The target is an Hpt domain-containing protein from Phenylobacterium.

Target sequence: MDDALVEVRRQFRQRCSGDLRALRSAMREPRGIAATSFQTMVHRISGIAGTLGFPELGAAAVEVDRDFSRDAEISLAGLQRLEIALAEVAEPPGDLSAR

Starting binder sequence: PPSIEELLEMLDRVDPDDYKAIVAILILFYQFIQDAQDNGETSEEAVEDAMEFIRKAEKLIKRIEKKSKNPKDVAKLKALFKVVEKALENWEEQ

The predicted pose of the binder on its target:
Amino acid sequence: MDDALVEVRRQFRQRCSGDLRALRSAMREPRGIAATSFQTMVHRISGIAGTLGFPELGAAAVEVDRDFSRDAEISLAGLQRLEIALAEVAEPPGDLSAR
Amino acid sequence: PPSIEELLEMLDRVDPDDYKAIVAILILFYQFIQDAQDNGETSEEAVEDAMEFIRKAEKLIKRIEKKSKNPKDVAKLKALFKVVEKALENWEEQ
Repeated sequence: MDDALVEVRRQFRQRCSGDLRALRSAMREPRGIAATSFQTMVHRISGIAGTLGFPELGAAAVEVDRDFSRDAEISLAGLQRLEIALAEVAEPPGDLSAR
Repeated sequence: PPSIEELLEMLDRVDPDDYKAIVAILILFYQFIQDAQDNGETSEEAVEDAMEFIRKAEKLIKRIEKKSKNPKDVAKLKALFKVVEKALENWEEQ
């Protein structure tokens, strides 16, 4: 186990807590998933999650990212898959990142 | 947080035998990329400087690999570099 990768994974998981909140907010708002900031977030996750050892999150993000790239309709099932995967990766509620 | 110019300077000045400092610089660069991506940074200059960082880091790691007596430390450094390189590639695709 690489000590340096442990720190990078920890930072990635911390960021996922904010990502999860952003996804949930985007799903509640009209046109929320069309926002550039949401698309950028999904793209960032899609490119690195698998490499960091979170293959399901990576796969879910890749699917949503591809739909954006093709101007395809984003399915509710795809967003729910991404939400579940983010929740599984995000750090426990005791982390101050939720502020 | 350091700018890409400050990260380049840190990399230029780091002692090649100081494994911990090199790791710290690479982690700071990883954070720089993630923050830049989240903030929607589109500056060609920033991306070009980040690419230069990668080129310099790769050369540094290759020199360390040739001279190092600790292959486990080199393997960890290379694994971290691969993550950082992937992060930059993903930013470039955006």

All structures and changes in binding described here come from computer prediction, and none was measured in an experiment.

What does Q34L/N90W do to the starting design, which serves as the current lead? It ranks far worse. In the lead, binder Gln34 on helix 2 rests against target Arg44, while Asn90 on helix 4 hydrogen-bonds with target His43 and lies against Gly47. The variant has no reliable predicted placement. Both substitutions remove polar amides, but their effects cannot be separated.

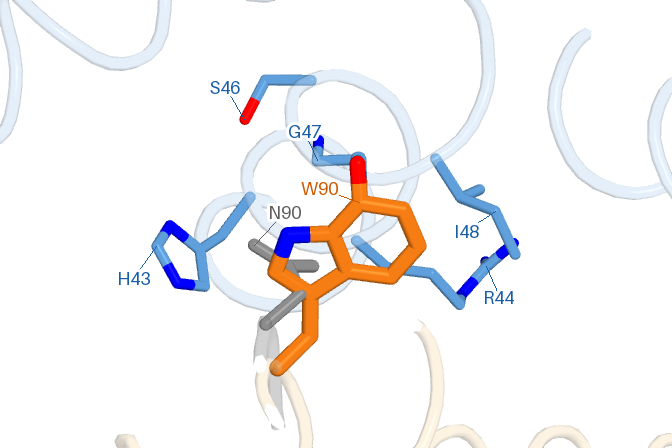
N90W near target His43, Arg44 and Gly47, with the old side chain in gray, the new one in orange and target residues in blue. The close-ups each come from a single predicted structure, whose polar contacts are dashed; some don't hold up in repeat predictions, and the text doesn't count them.

How does D38R, a charge reversal on binder helix 2, fare? It is predicted to impair binding severely. Asp38 forms salt bridges with target Arg15 and Arg44. The new arginine still touches Arg15, but sets one positive charge beside another, so attraction has probably become repulsion.

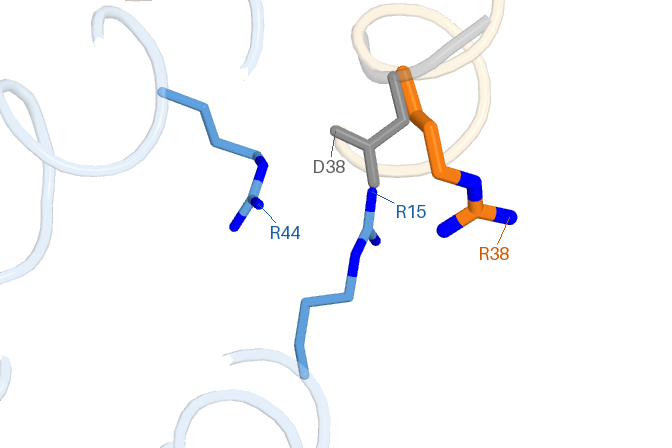
D38R with target Arg15 and Arg44.

What happens with N90Y on its own? The design scores far below the current lead. No dependable complex emerges to replace the one in which binder Asn90 bonds to target His43. Tyrosine can form hydrogen bonds too, but its hydroxyl sits beyond a large ring, plausibly out of register with the histidine.

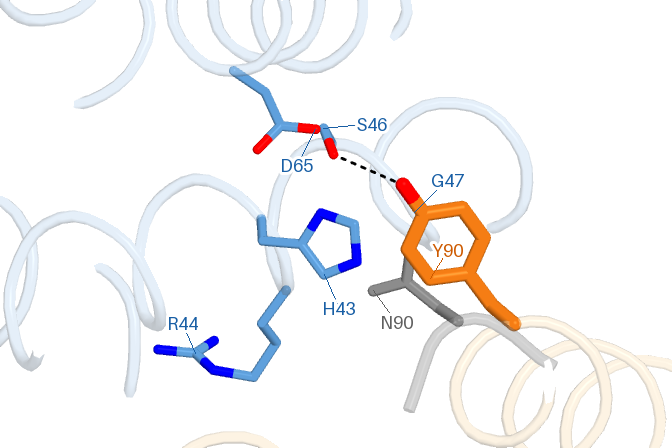
N90Y near target His43, Gly47 and Asp65.

Where does K76L, on binder helix 4, rank? It falls far behind. Lys76 only grazes target Met1, Asp2 and Asp3, whereas leucine settles against Met1, Asp2 and Leu5. Binder Val23 gains target Ala4, but binder Leu80 and Val83 lose Ala4 and Leu5, respectively. Closer packing here may come at the expense of the fit further along the helix.

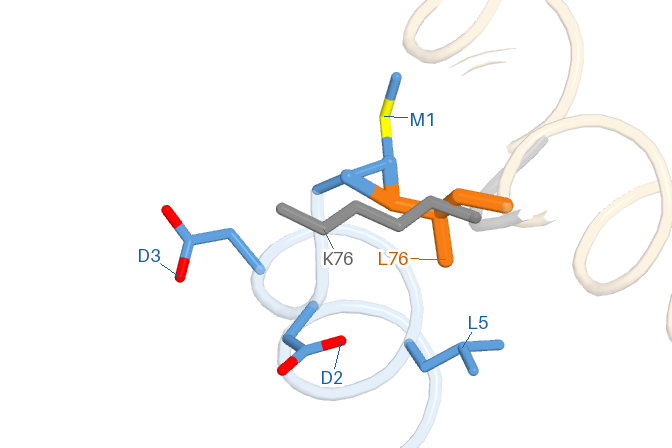
K76L with target Met1, Asp2, Asp3 and Leu5.

What comes of D38R/N90S? The pair underperforms badly in silico. Binder Asp38 can no longer pair with target Arg15 and Arg44, the Asn90 amide facing target His43 shrinks to a hydroxyl, and the binder's placement becomes uncertain. D38R is already very damaging alone, so this trial says little about serine.

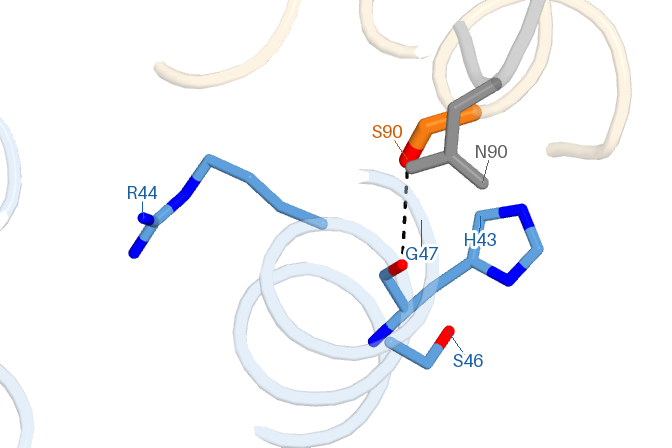
N90S near target His43, Arg44 and Gly47.

How does Q37L/V83Y compare with the current lead? It is far inferior by the score. Binder Gln37 on helix 2 leans on target Arg44, and Val83 on helix 4 fits against target Leu5 and Leu52. Tyrosine may be too large for that spot, but with a second substitution and no trustworthy model of the complex, this remains a guess.

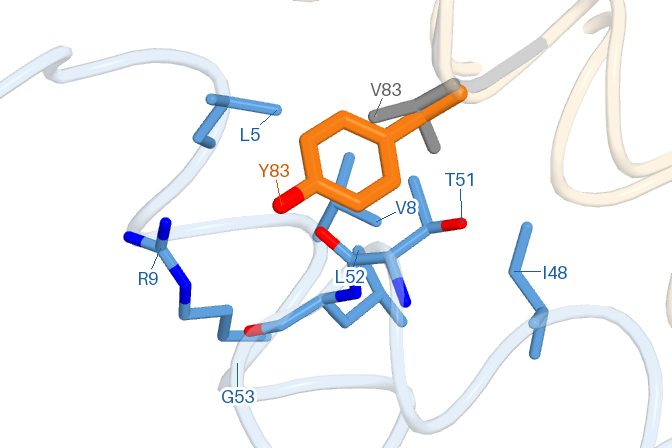
V83Y laid onto the earlier design's pose, near target Leu5, Ile48 and Leu52.

What is the effect of I27L/Q31R, both on binder helix 2? Predicted binding suffers greatly. Leu27 keeps the contact Ile27 makes with target Glu7, but Arg31 hardly reaches target Gln11, to which Gln31 hydrogen-bonds. Binder Val23 picks up target Ala4, while Val83 loses target Leu5. The missing hydrogen bond and a positive charge near target Arg15 are plausible causes, though neither substitution is tested alone.

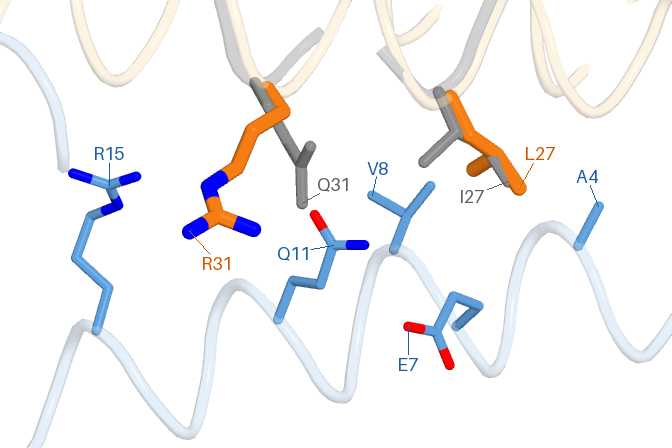
I27L/Q31R with target Glu7, Gln11 and Arg15.

How does the binder respond to N90R? It ranks much worse, and the prediction finds no convincing way to dock it. Arginine has hydrogen-bond donors to spare, yet it probably cannot reproduce the short-range bonding of Asn90 with target His43. It also brings positive charge toward target Arg44.

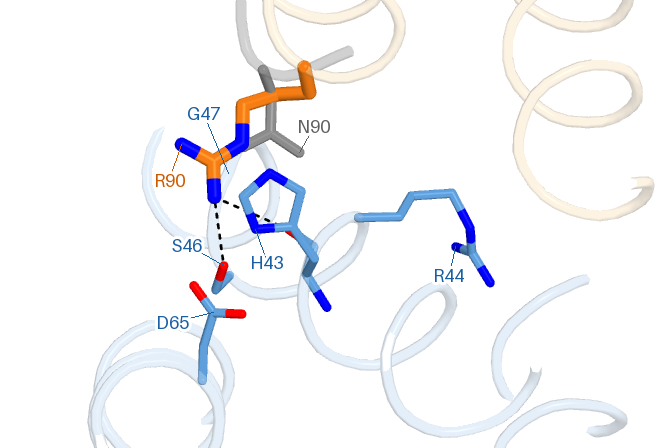
N90R near target His43, Arg44 and Asp65.

What about Q37W/N90Q? This variant scores well below the current lead. A large ring replaces binder Gln37 beside target Arg44, and the amide at position 90, which faces target His43, moves out by one carbon. Either change could spoil the fit, and the modelled complex is too uncertain to show which does.

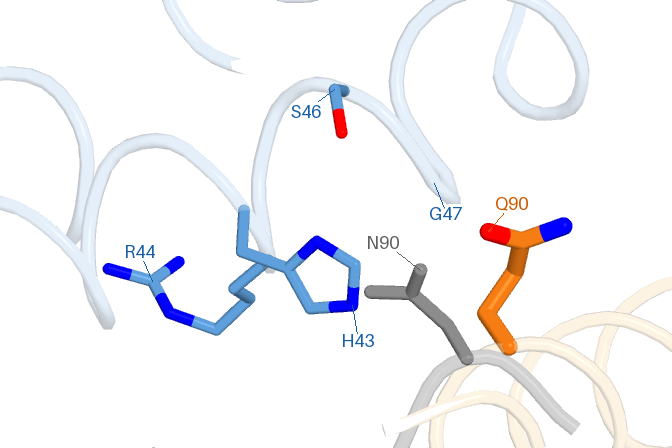
N90Q near target His43, Arg44 and Gly47.

Does A87M, on binder helix 4, change the ranking? It ranks worse, though less drastically than the preceding variants. Ala87 only brushes target Ile48, while methionine packs against it, and binder Gln34 gains contact with target Arg15. These additions do not explain the decline, but they show that more contact need not mean better predicted binding.

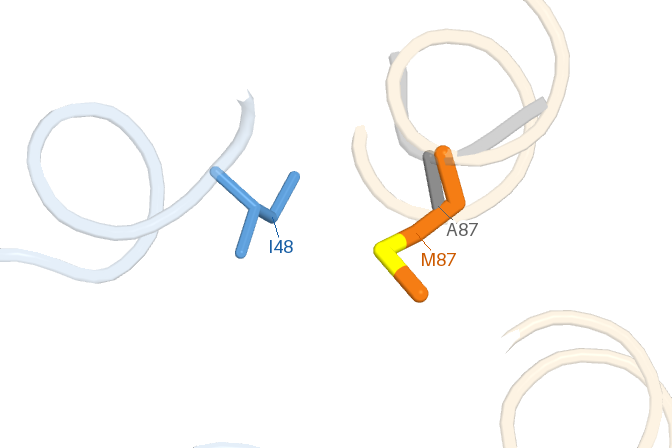
A87M with target Ile48.

What does K76Q do? It is predicted to improve binding and becomes the current lead. Like lysine, glutamine only skims target Met1, Asp2 and Asp3, now with Ala4 as well. The gains lie elsewhere: binder Val23 meets target Ala4, Ile27 meets target Val8, and Val83 meets target Ile48. Since leucine fares so poorly here, losing the charge is not enough. A neutral, polar side chain may let the neighbouring surfaces settle together.

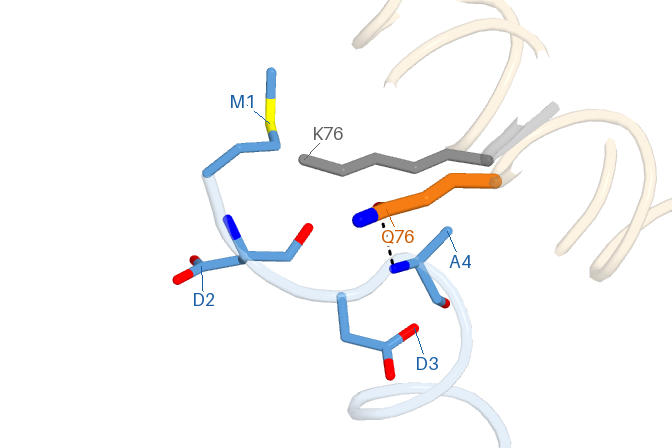
K76Q with target Met1, Asp2, Asp3 and Ala4.

With Gln76 carried forward, how does N90V perform? It underperforms by a wide margin in silico. Valine still lies against target His43 and Gly47, but the hydrogen bonds of Asn90 are gone. Binder Gln31 also lets go of target Gln11, and Ile27 of target Val8. Together with the tyrosine and arginine results, this suggests that position 90 needs asparagine's particular bonding geometry, beyond simply filling the space.

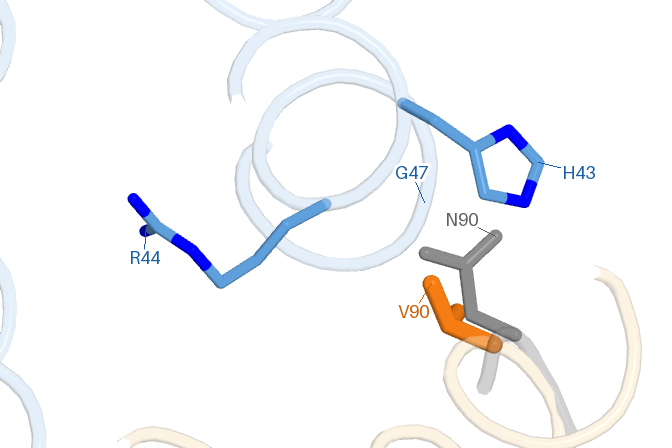
N90V with target His43, Arg44 and Gly47.

What follows from L80K/A87K, both on binder helix 4? The design is much inferior by the score. Leu80 covers target Ala4 and Ala87 sits just by target Ile48, and with lysines in their place no reliable complex is predicted. Burying charge against nonpolar residues is usually costly, which could apply at either position.

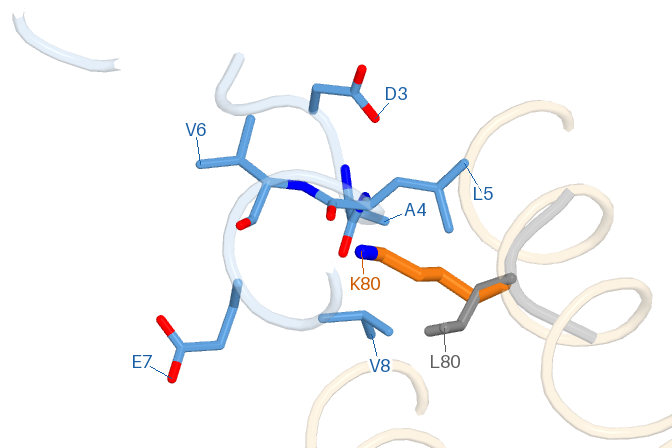
L80K laid onto the earlier design's pose, near target Ala4, Leu5 and Val8.

How does V83F measure up? It ranks far below the current lead. Binder Val83 nestles against target Ile48 and Leu52, whereas the phenylalanine variant cannot be placed with confidence. Both side chains are hydrophobic, so size and shape are the likely problem, in keeping with the earlier variant that has tyrosine here.

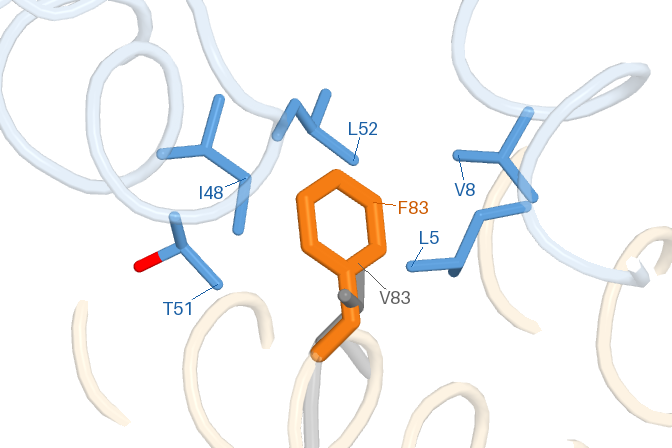
V83F laid onto the earlier design's pose, near target Ile48, Thr51 and Leu52.

What is the result of D35T/N90V? A large loss of binding is predicted. Binder Asp35 on helix 2 forms a salt bridge with target Arg15, while threonine holds no lasting contact. Val90 touches target His43, Arg44 and Gly47 without hydrogen bonding. Binder Gln34 gains a hydrogen bond to Arg15, but Gln94 loses its bond to target Thr40, and packing at binder Ile27 and Asp38 recedes. N90V alone is very harmful, leaving the cost of D35T unknown.

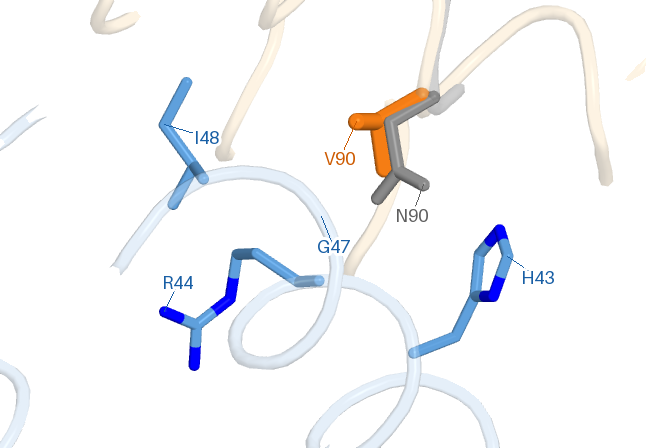
N90V with target His43, Arg44, Gly47 and Ile48.

Where does Y19R/I27V, on binder helix 2, leave the design? It scores far lower, with no well-defined position on the target. In the lead, Tyr19 is in faint contact with target Ala4, and Ile27 lies across target Glu7 and Val8. The shorter valine may not span that gap, although the added arginine could equally be responsible.

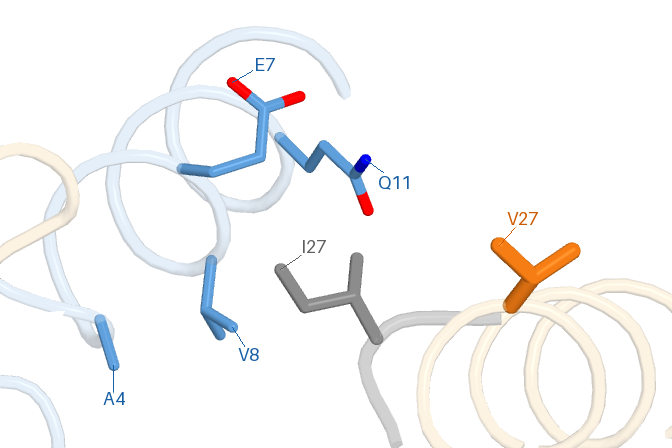
I27V laid onto the earlier design's pose, near target Glu7, Val8 and Gln11.

How is Y30R/A79T ranked? Far worse than the current lead. Binder Tyr30 on helix 2 rests on target Val8, and Ala79 on helix 4 on target Leu5. The substitutions bring a charge and a branched polar group to these nonpolar partners. That mismatch is a reasonable suspect, but the variant's docking is too doubtful to assign blame.

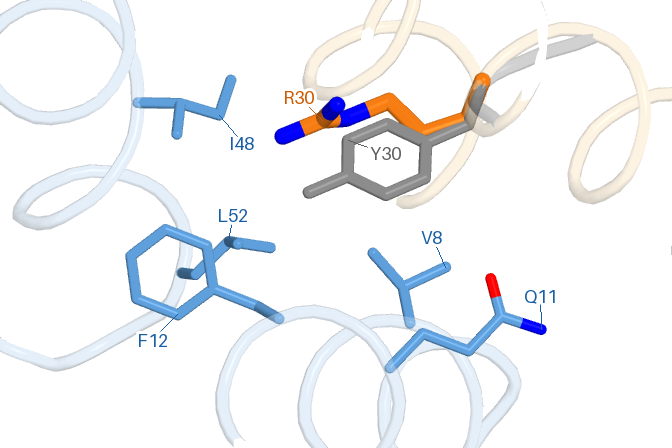
Y30R laid onto the earlier design's pose, near target Val8, Phe12 and Ile48.

What does Q37M/N90V yield? It underperforms heavily in silico. Binder Met37 preserves the contact of Gln37 with target Arg44, but Val90 keeps only target Gly47 and loses His43. Binder Asp73 gains target Met1, while Ile27, Asp38 and Val83 lose packing against target Val8, Arg44 and Ile48, respectively. Methionine does not rescue N90V, and its own effect is unresolved.

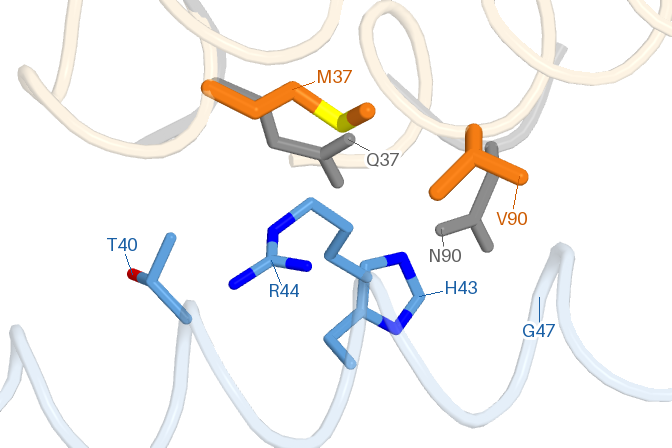
Q37M/N90V with target Thr40, His43, Arg44 and Gly47.

How does Y30F/Q31N, on binder helix 2, fare? It outperforms the current lead in silico and takes its place. Phe30 keeps target Val8 and adds Ile48, while the shorter Asn31 retains the hydrogen bonds that Gln31 makes in that lead with target Gln11 and Arg15. Binder Leu80 gains Val8, although Ile27 loses it, Val83 loses Ile48, and Gln94 no longer bonds to target Thr40. Dropping the tyrosine hydroxyl may suit this nonpolar patch, but the credit belongs to the pair.

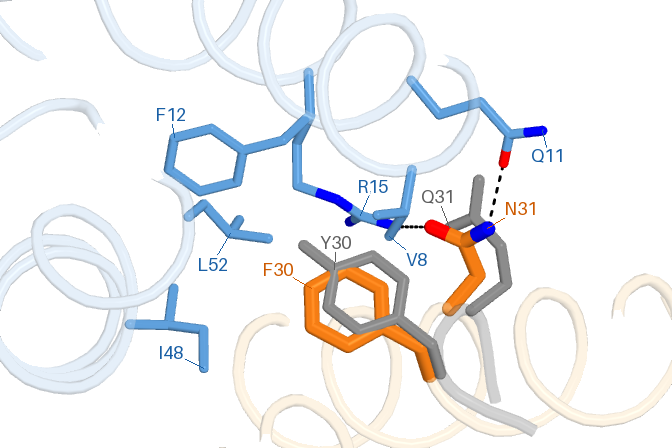
Y30F/Q31N with target Val8, Gln11, Arg15 and Ile48.

The best design overall carries Y30F/Q31N/K76Q. It ranks far better than the starting design, and its interface is predicted with confidence.

Final binder sequence: PPSIEELLEMLDRVDPDDYKAIVAILILFFNFIQDAQDNGETSEEAVEDAMEFIRKAEKLIKRIEKKSKNPKDVAQLKALFKVVEKALENWEEQ

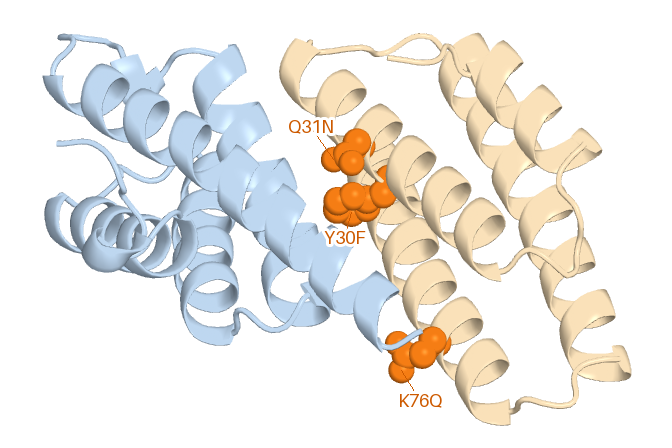
The whole final complex, with the target in pale blue, the binder in pale orange and the side chains that differ from the start as orange spheres.

The predictions favor a binder whose helices 2 and 4 match short polar and acidic side chains to the target's polar residues. Asparagine is preferred at binder position 90, hydrogen-bonded to target His43, and every variant replacing it ranks far worse. Aspartate at 38 pairs with target Arg15 and Arg44 and should not become arginine. Aspartate at 35 also pairs with Arg15, and an amide at 31 bonds to target Gln11 and Arg15, though these positions are tested only in combinations.

Against the nonpolar surface of target Ala4, Leu5, Val8, Ile48 and Leu52, the predictions favor uncharged, closely fitted side chains. The best design uses phenylalanine at binder position 30, leucine at 80, valine at 83 and alanine at 79 and 87. Beside the target's N-terminus, glutamine at 76 ranks above both lysine and leucine. The changes to avoid are positive charge facing the target's arginines, aromatic bulk at 83, and hydrophobic substitutions such as K76L and A87M, which add local contact yet lower predicted binding.